# Side-chain swaps in a minibinder against a DUF2493 protein

The target was a DUF2493 domain-containing protein from Lentisphaerota.

Target sequence: MKLGITGSRSITQFDFMPYFMMKDKDFRAFCRKHGLGRRKITKVISGGARGIDSIAFQTAASVGIRNQQFLPDRKIFPGKLVLKAFQERNMQIVDHCDILLAIWDGKSHGTKNTLAYARKVNKPAFLIRITRYNSLM

Starting binder: MGIKLFVLPVTFGGKERVEAEFIAISDTELEVILRNIKDGNEITSLIGPINDSMTEDDFDDIQDLVKAKAKEMLGLSDEEEEEEEQ

Co-folded model of the target and the binder:
Amino acid sequence: MKLGITGSRSITQFDFMPYFMMKDKDFRAFCRKHGLGRRKITKVISGGARGIDSIAFQTAASVGIRNQQFLPDRKIFPGKLVLKAFQERNMQIVDHCDILLAIWDGKSHGTKNTLAYARKVNKPAFLIRITRYNSLM
Amino acid sequence: MGIKLFVLPVTFGGKERVEAEFIAISDTELEVILRNIKDGNEITSLIGPINDSMTEDDFDDIQDLVKAKAKEMLGLSDEEEEEEEQ
Repeated sequence: MKLGITGSRSITQFDFMPYFMMKDKDFRAFCRKHGLGRRKITKVISGGARGIDSIAFQTAASVGIRNQQFLPDRKIFPGKLVLKAFQERNMQIVDHCDILLAIWDGKSHGTKNTLAYARKVNKPAFLIRITRYNSLM
Repeated sequence: MGIKLFVLPVTFGGKERVEAEFIAISDTELEVILRNIKDGNEITSLIGPINDSMTEDDFDDIQDLVKAKAKEMLGLSDEEEEEEEQ
């Protein structure tokens, strides 16, 4: 299955291996609930931003899972349209995945907006909230 | 006349309370129409300049400003905002 990634740019450490290898119990149960049980992750799709996006891309590359990035396209959305490039990129991640995994600090706007779009288009989304305690390193 | 970019929800206490319609009104100016979901009341706010070099961090700053204006529109205090974020 194709796993979409969205997450806060402020998060600098996260272990994707339990999710990419389908070892996390809660994520496996969520996938099973949505008819994706026992499927392998064959592609990781991310937005090319720093933070969670970068960690996901690097992790997938390190274990040989195919990567796809959707980057904001400033040629399609030039000048005054630049903010639309960011939101359209987020929508592309959702539209191209089978399931969305969101890693959110509870504050970032991009992750919240991507989750809101996923709900609007009925894309399954698994949310992991990272608290201040988890960000102390 | 402006170009509608998108509409994004503004959330307080985990609940969508305001819709923010982002409009590029010129090559360099951004406005937001804020609509209270409950009663349909609207305000329009000039948010400031927009340009091709803006980053997602700049967009975050814009959205922080939009959320602050939505808070004012709803009459929320800092304490009420914190309680509703629970």

All structures and binding outcomes here came from a prediction model, and none was measured.

1. D52N+D60Y was strongly disfavored by the calculation. In a binder loop, N52 kept its backbone hydrogen bond to target R74. On the binder's helix, Y60 leaned against target R9 and G110 but could not replace the aspartate's salt bridge to R9, and binder E56 let go of that arginine too. Losing charge pairing there may have been the cost, though neither swap was tested alone.

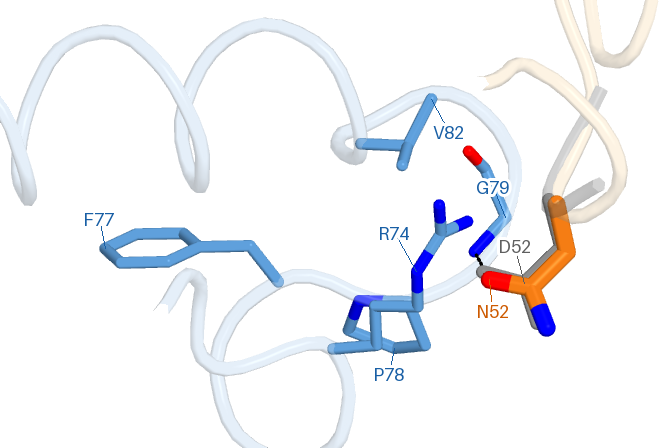
D52N beside target R74, G79 and V82, with the old side chain in gray, the new one in orange and target residues in blue. Here and below, any dashes link polar atoms that lie close in one sampled model; the text goes by what most predictions agree on, which may be fewer bonds.

2. F6L+A24P was predicted to diminish binding sharply. On the binder's first strand, F6 had spanned target L83, K84 and Q87, and the smaller leucine no longer reached K84. P24 still touched target K80, but binder I3 and D27 lost hold of it. Proline lacks a backbone NH and may have disturbed the second strand.

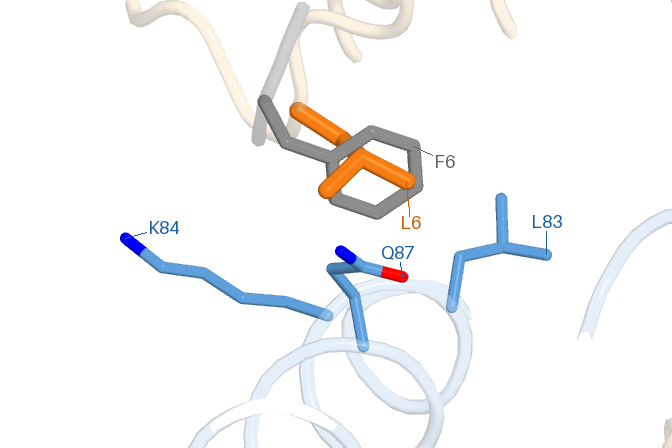
F6L with target L83, K84 and Q87.

3. With D60E+K67Y, the modelled interaction got stronger. The longer E60 kept the salt bridge to target R9 and reached the backbone of H109 and G110, at the start of a target helix, where exposed NH groups typically welcome a carboxylate. Further along the binder's helix, K67 had made no lasting contact, whereas Y67 lay against target H109 and K112. Either swap could have helped, and both entered the baseline.

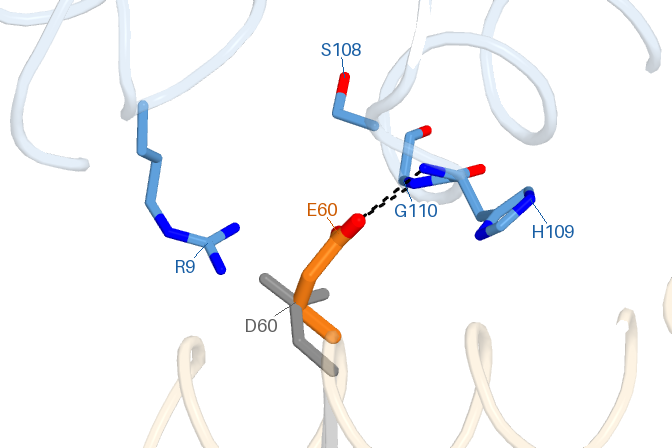
D60E with target R9, S108, H109 and G110.

4. E16D+E60Q left predicted binding about the same. On the binder's second strand, D16 exchanged a salt bridge with target K120 for one with R119. Q60 gave up the backbone bonds to target H109 and G110 but still hydrogen-bonded to R9, suggesting that a neutral polar group could serve here. The baseline was unchanged.

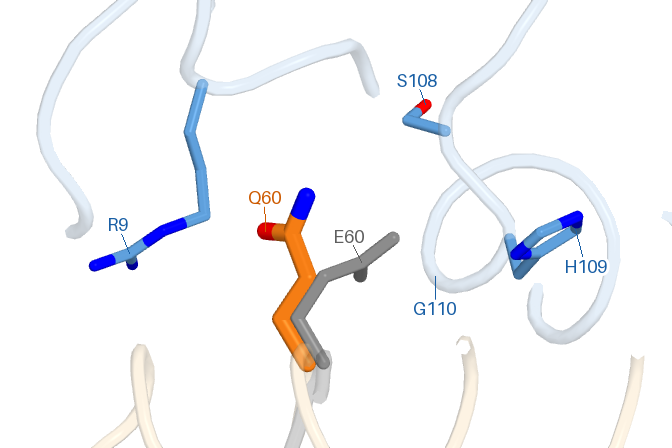
E60Q with target R9, S108, H109 and G110.

5. The calculation heavily disfavored L5A+Y67Q. Alanine was too short to preserve the first strand's hydrophobic contact with target L81, and Q67 retained target H109 but not K112. Binder F6, P9 and T11 also lost contacts, so trimming these two side chains may have loosened the whole strand.

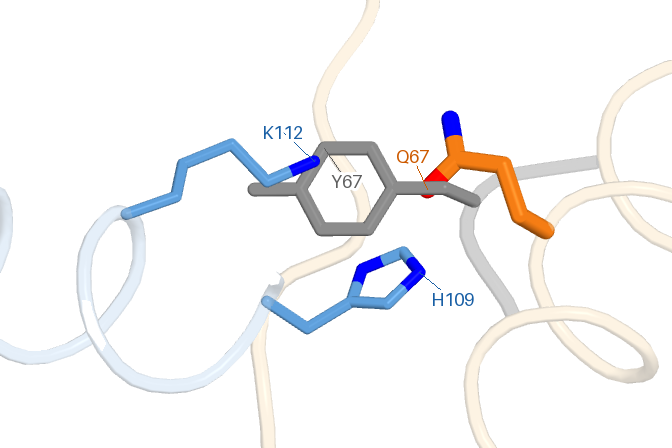
Y67Q with target H109 and K112.

6. F6S+F59L+E85M made the modelled interaction much weaker. Serine only grazed the target patch that F6 had covered, while L59 on the binder's helix still met target L83 and F86. In the binder's tail, M85 lost glutamate's links to target W104, K112 and R129. F6 had now been shrunk in two poor candidates, though never alone.

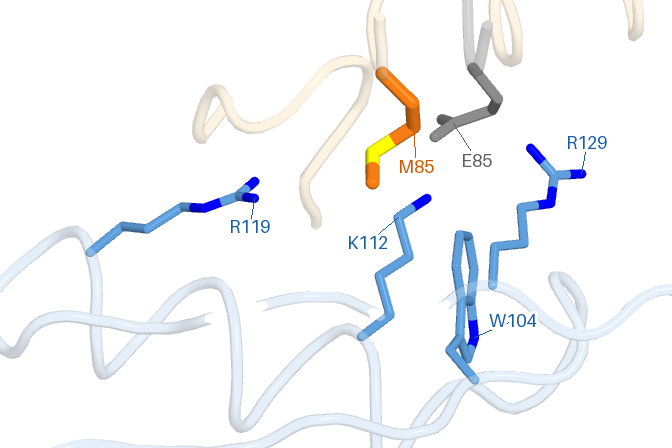
E85M with target W104, K112, R119 and R129.

7. E56Q+Q63Y+E85M was predicted to reduce binding substantially. On the binder's helix, Q56 turned a salt bridge with target R89 into a hydrogen bond and lost the backbone bond to R9. Y63 hydrogen-bonded to target Q87 instead of N113, and M85 again gave up the salt bridge to K112. Removing acids that faced basic target residues was a plausible cause, as was the tyrosine's bulk.

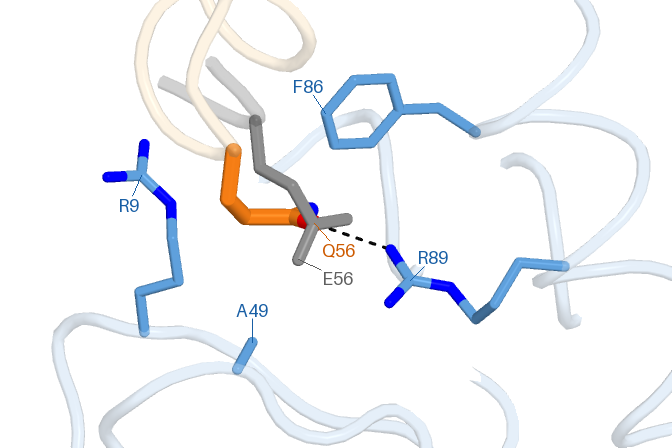
E56Q with target R9, A49, F86 and R89.

8. For L5A+F59W, predicted binding fell steeply. A5 lost touch with the target, while W59 occupied phenylalanine's place against target L83 and F86. As in the earlier L5A candidate, binder F6 parted from target Q87 and binder P9 from A116. The repetition cast suspicion on the alanine without clearing the tryptophan.

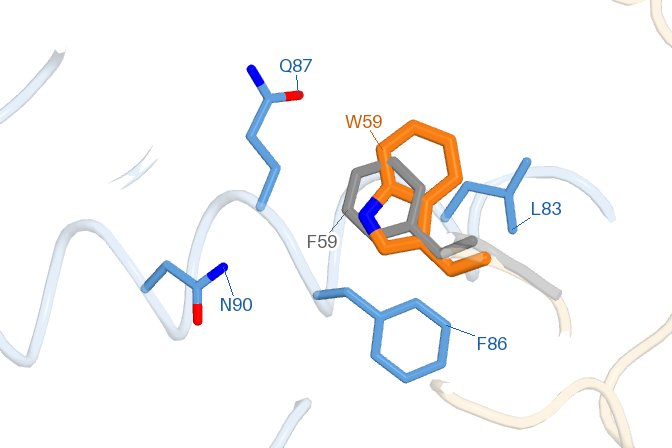
F59W with target L83, F86, Q87 and N90.

9. A24K+F59R+E60V was strongly disfavored, and the model could not place the binder reliably. The old contacts offered possible reasons. Lysine replaced an alanine beside target K80, arginine replaced a ring resting on hydrophobic target L83 and F86, and valine removed an acid paired with target R9. All three made the binder more positive against an already basic surface.

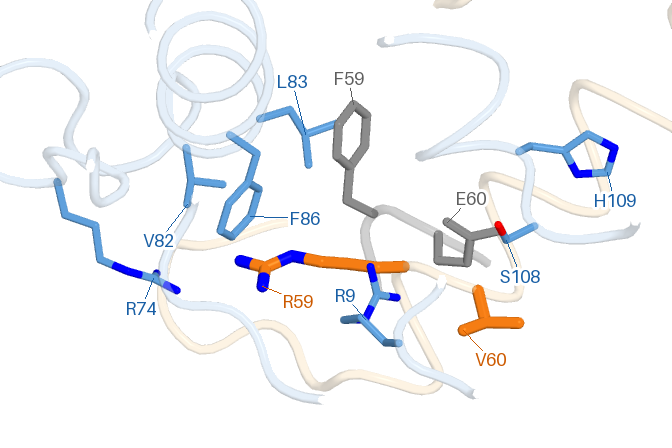
F59R and E60V laid onto the earlier design's pose, with target R9, L83, F86 and H109.

10. The modelled interaction weakened greatly with L5W+D52T+M54W. Despite its size, W5 lost target L81 and merely brushed K84. In the binder's loop, T52 dropped a hydrogen bond to the target's G79 backbone, while W54 added contact with target L83 and binder L30 lost it. The big rings may have displaced useful packing.

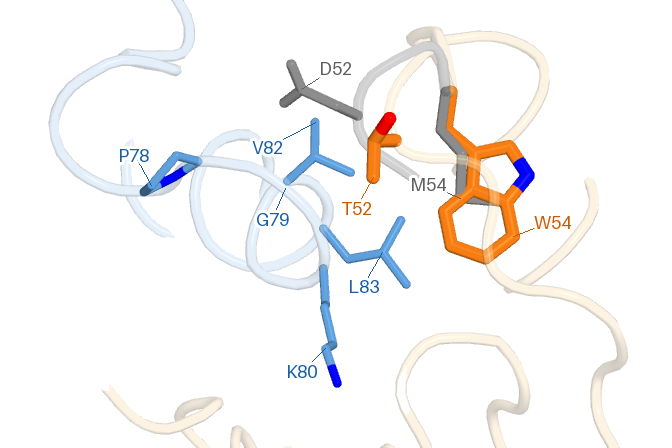
M54W and D52T with target G79, K80, V82 and L83.

11. I3L+N51K made little difference to the calculation. Near the binder's N terminus, L3 only skimmed target K80, where isoleucine had sat more firmly. Loop residue 51 stayed at the fringe of target G79 and V82. Both positions appeared peripheral, and neither swap was kept.

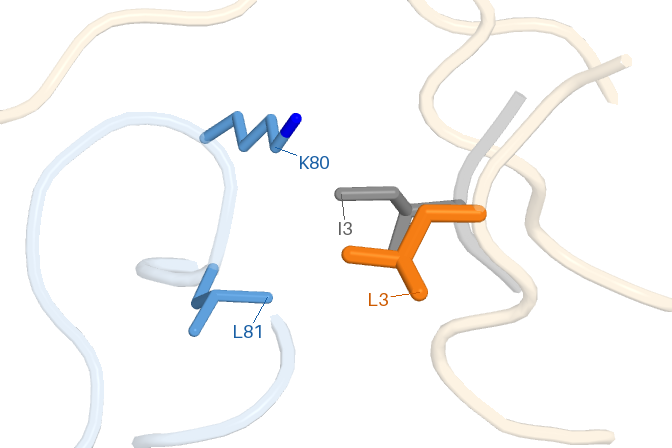
I3L with target K80 and L81.

12. L8M+S26E was roughly neutral for predicted binding. On the first strand, M8 rested against target N113 instead of Q87, and E26 on the second found no lasting partner. Binder E85 lost its bonds to target K112 and R129, hinting that these tail contacts were dispensable. The baseline stood.

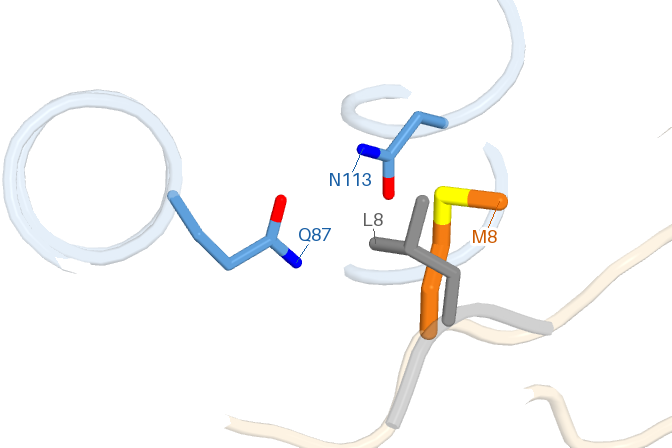
L8M with target Q87 and N113.

13. T11E+E60P+D64V was predicted to diminish binding severely. The binder settled in a different position, with none of the new residues engaging the target. Gone were the backbone bond from binder T11 to target K112, the E60 network around target R9 and G110, and the D64 bond to target H109. Proline within the binder's helix was a likely disruptor.

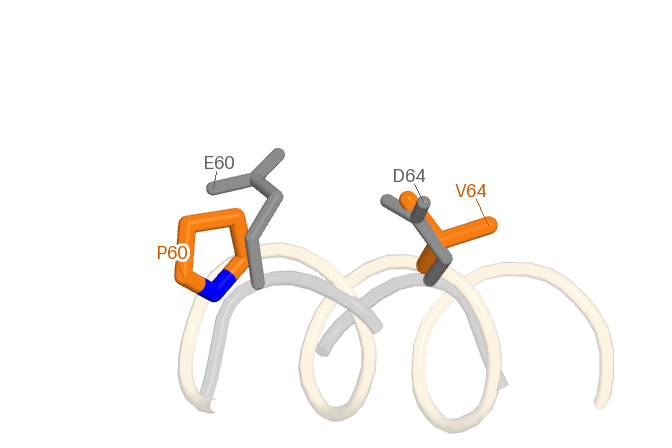
E60P and D64V, with the old binder laid onto the new pose and no target residue near enough to draw.

14. A24P+T55D+E60Q was disfavored by a wide margin. P24 still met target K80, loop residue 55 remained marginal to target R74 and F86, and Q60 again hydrogen-bonded to R9. Since E60Q had been tolerated in candidate 4, the strand proline shared with candidate 2 was the likelier problem, although D55 could not be excluded.

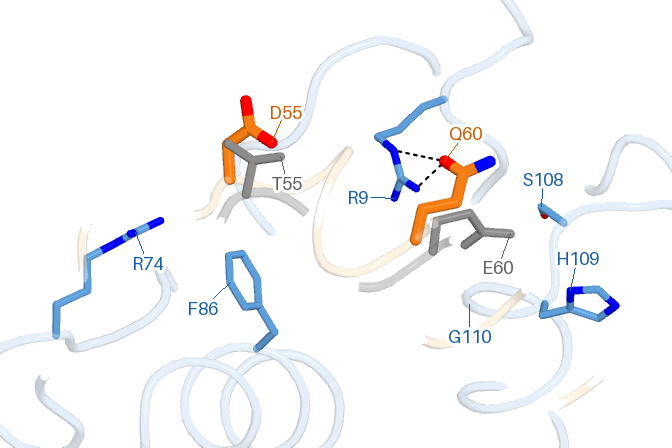
E60Q and T55D with target R9, R74, F86 and H109.

15. With F12M+I50Y+I62M, the modelled interaction became far weaker. On the first strand, M12 lost a faint contact with target K112, while M62 on the helix still touched target L83. Loop residue Y50 kept isoleucine's contacts and added hydrogen bonds to the backbone of target K80, L81 and V82. These contacts did not explain the size of the drop.

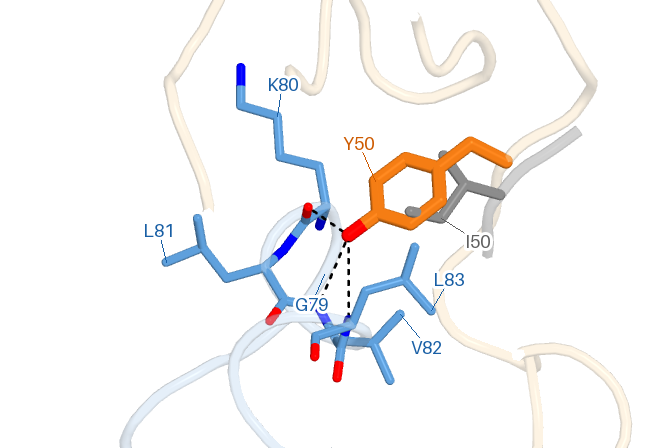
I50Y with target G79, K80, L81, V82 and L83.

16. D52E+D64A+M73K was predicted to boost binding. Loop residue E52 kept its backbone bond to target R74 but lost the bond to G79. On the helix, A64 surrendered its hydrogen bond to target H109, and binder E60 gained one, while K73 stayed off the interface. Removing D64 may have freed the histidine for E60, though no swap was isolated. All three joined the baseline.

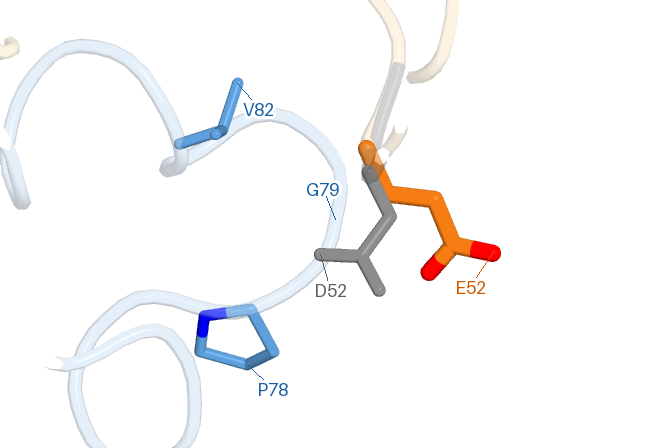
D52E with target P78, G79 and V82.

17. K15E+E16Q produced no clear change in predicted binding. Second-strand residue 15 had no stable partner with either charge. Q16 lost the salt bridge to target K120, as did binder E19, suggesting that these pairings contributed little. Neither swap was carried forward.

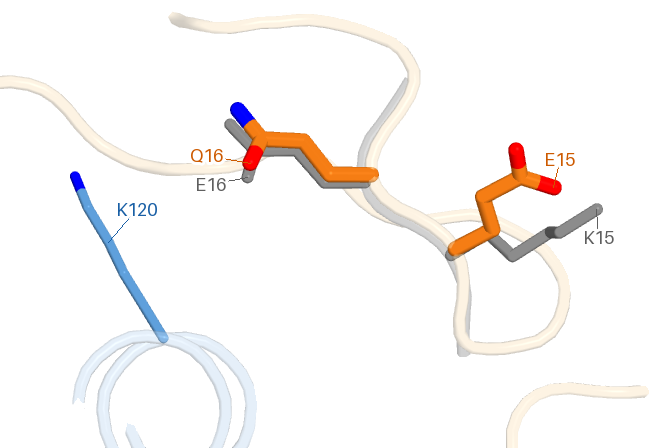
E16Q and K15E with target K120.

The best design was candidate 16, carrying D52E+D60E+D64A+K67Y+M73K. The calculation favored it over the start and modelled its interface confidently.

Final binder: MGIKLFVLPVTFGGKERVEAEFIAISDTELEVILRNIKDGNEITSLIGPINESMTEDDFEDIQALVYAKAKEKLGLSDEEEEEEEQ

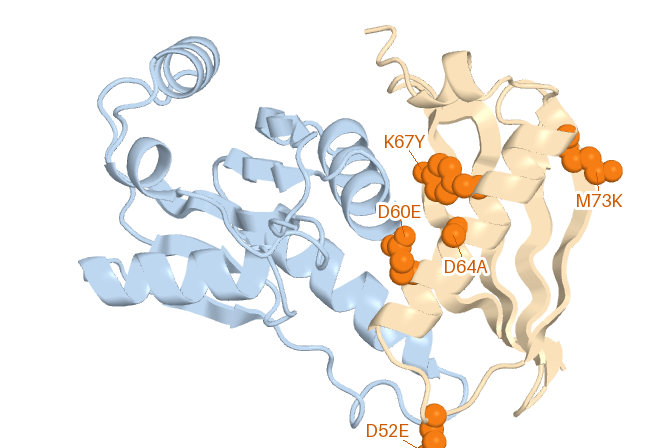
The final complex, with the target in pale blue, the binder in pale orange and side chains that differ from the start as orange spheres.

Because swaps always came in groups, the preferences at single positions are inferences. The predictions favored a hydrophobic face against the target's L81–Q87 helix: leucine at binder position 5, phenylalanines at 6 and 59, and aliphatic support from L30, I50 and I62. Around it, they favored binder acids facing the target's basic residues, with D27 at K80, E56 at R89, and D57 at R9 and R50.

Near target H109, the predictions favored a long polar side chain at binder position 60, with glutamate preferred to the starting aspartate in combination with Y67, and glutamine tolerated once. Binder Q63 hydrogen-bonded to target N113, Y67 covered H109 and K112, and position 64 could be as small as alanine. Binder positions 3, 8, 15, 16, 26 and 51 looked forgiving.

The calculation disfavored candidates that put proline in the binder's strand or helix, resized L5, F6 or F59, placed a hydrophobic residue at 60, or added bulky rings at 50, 54 or 63, even when those rings made new contacts.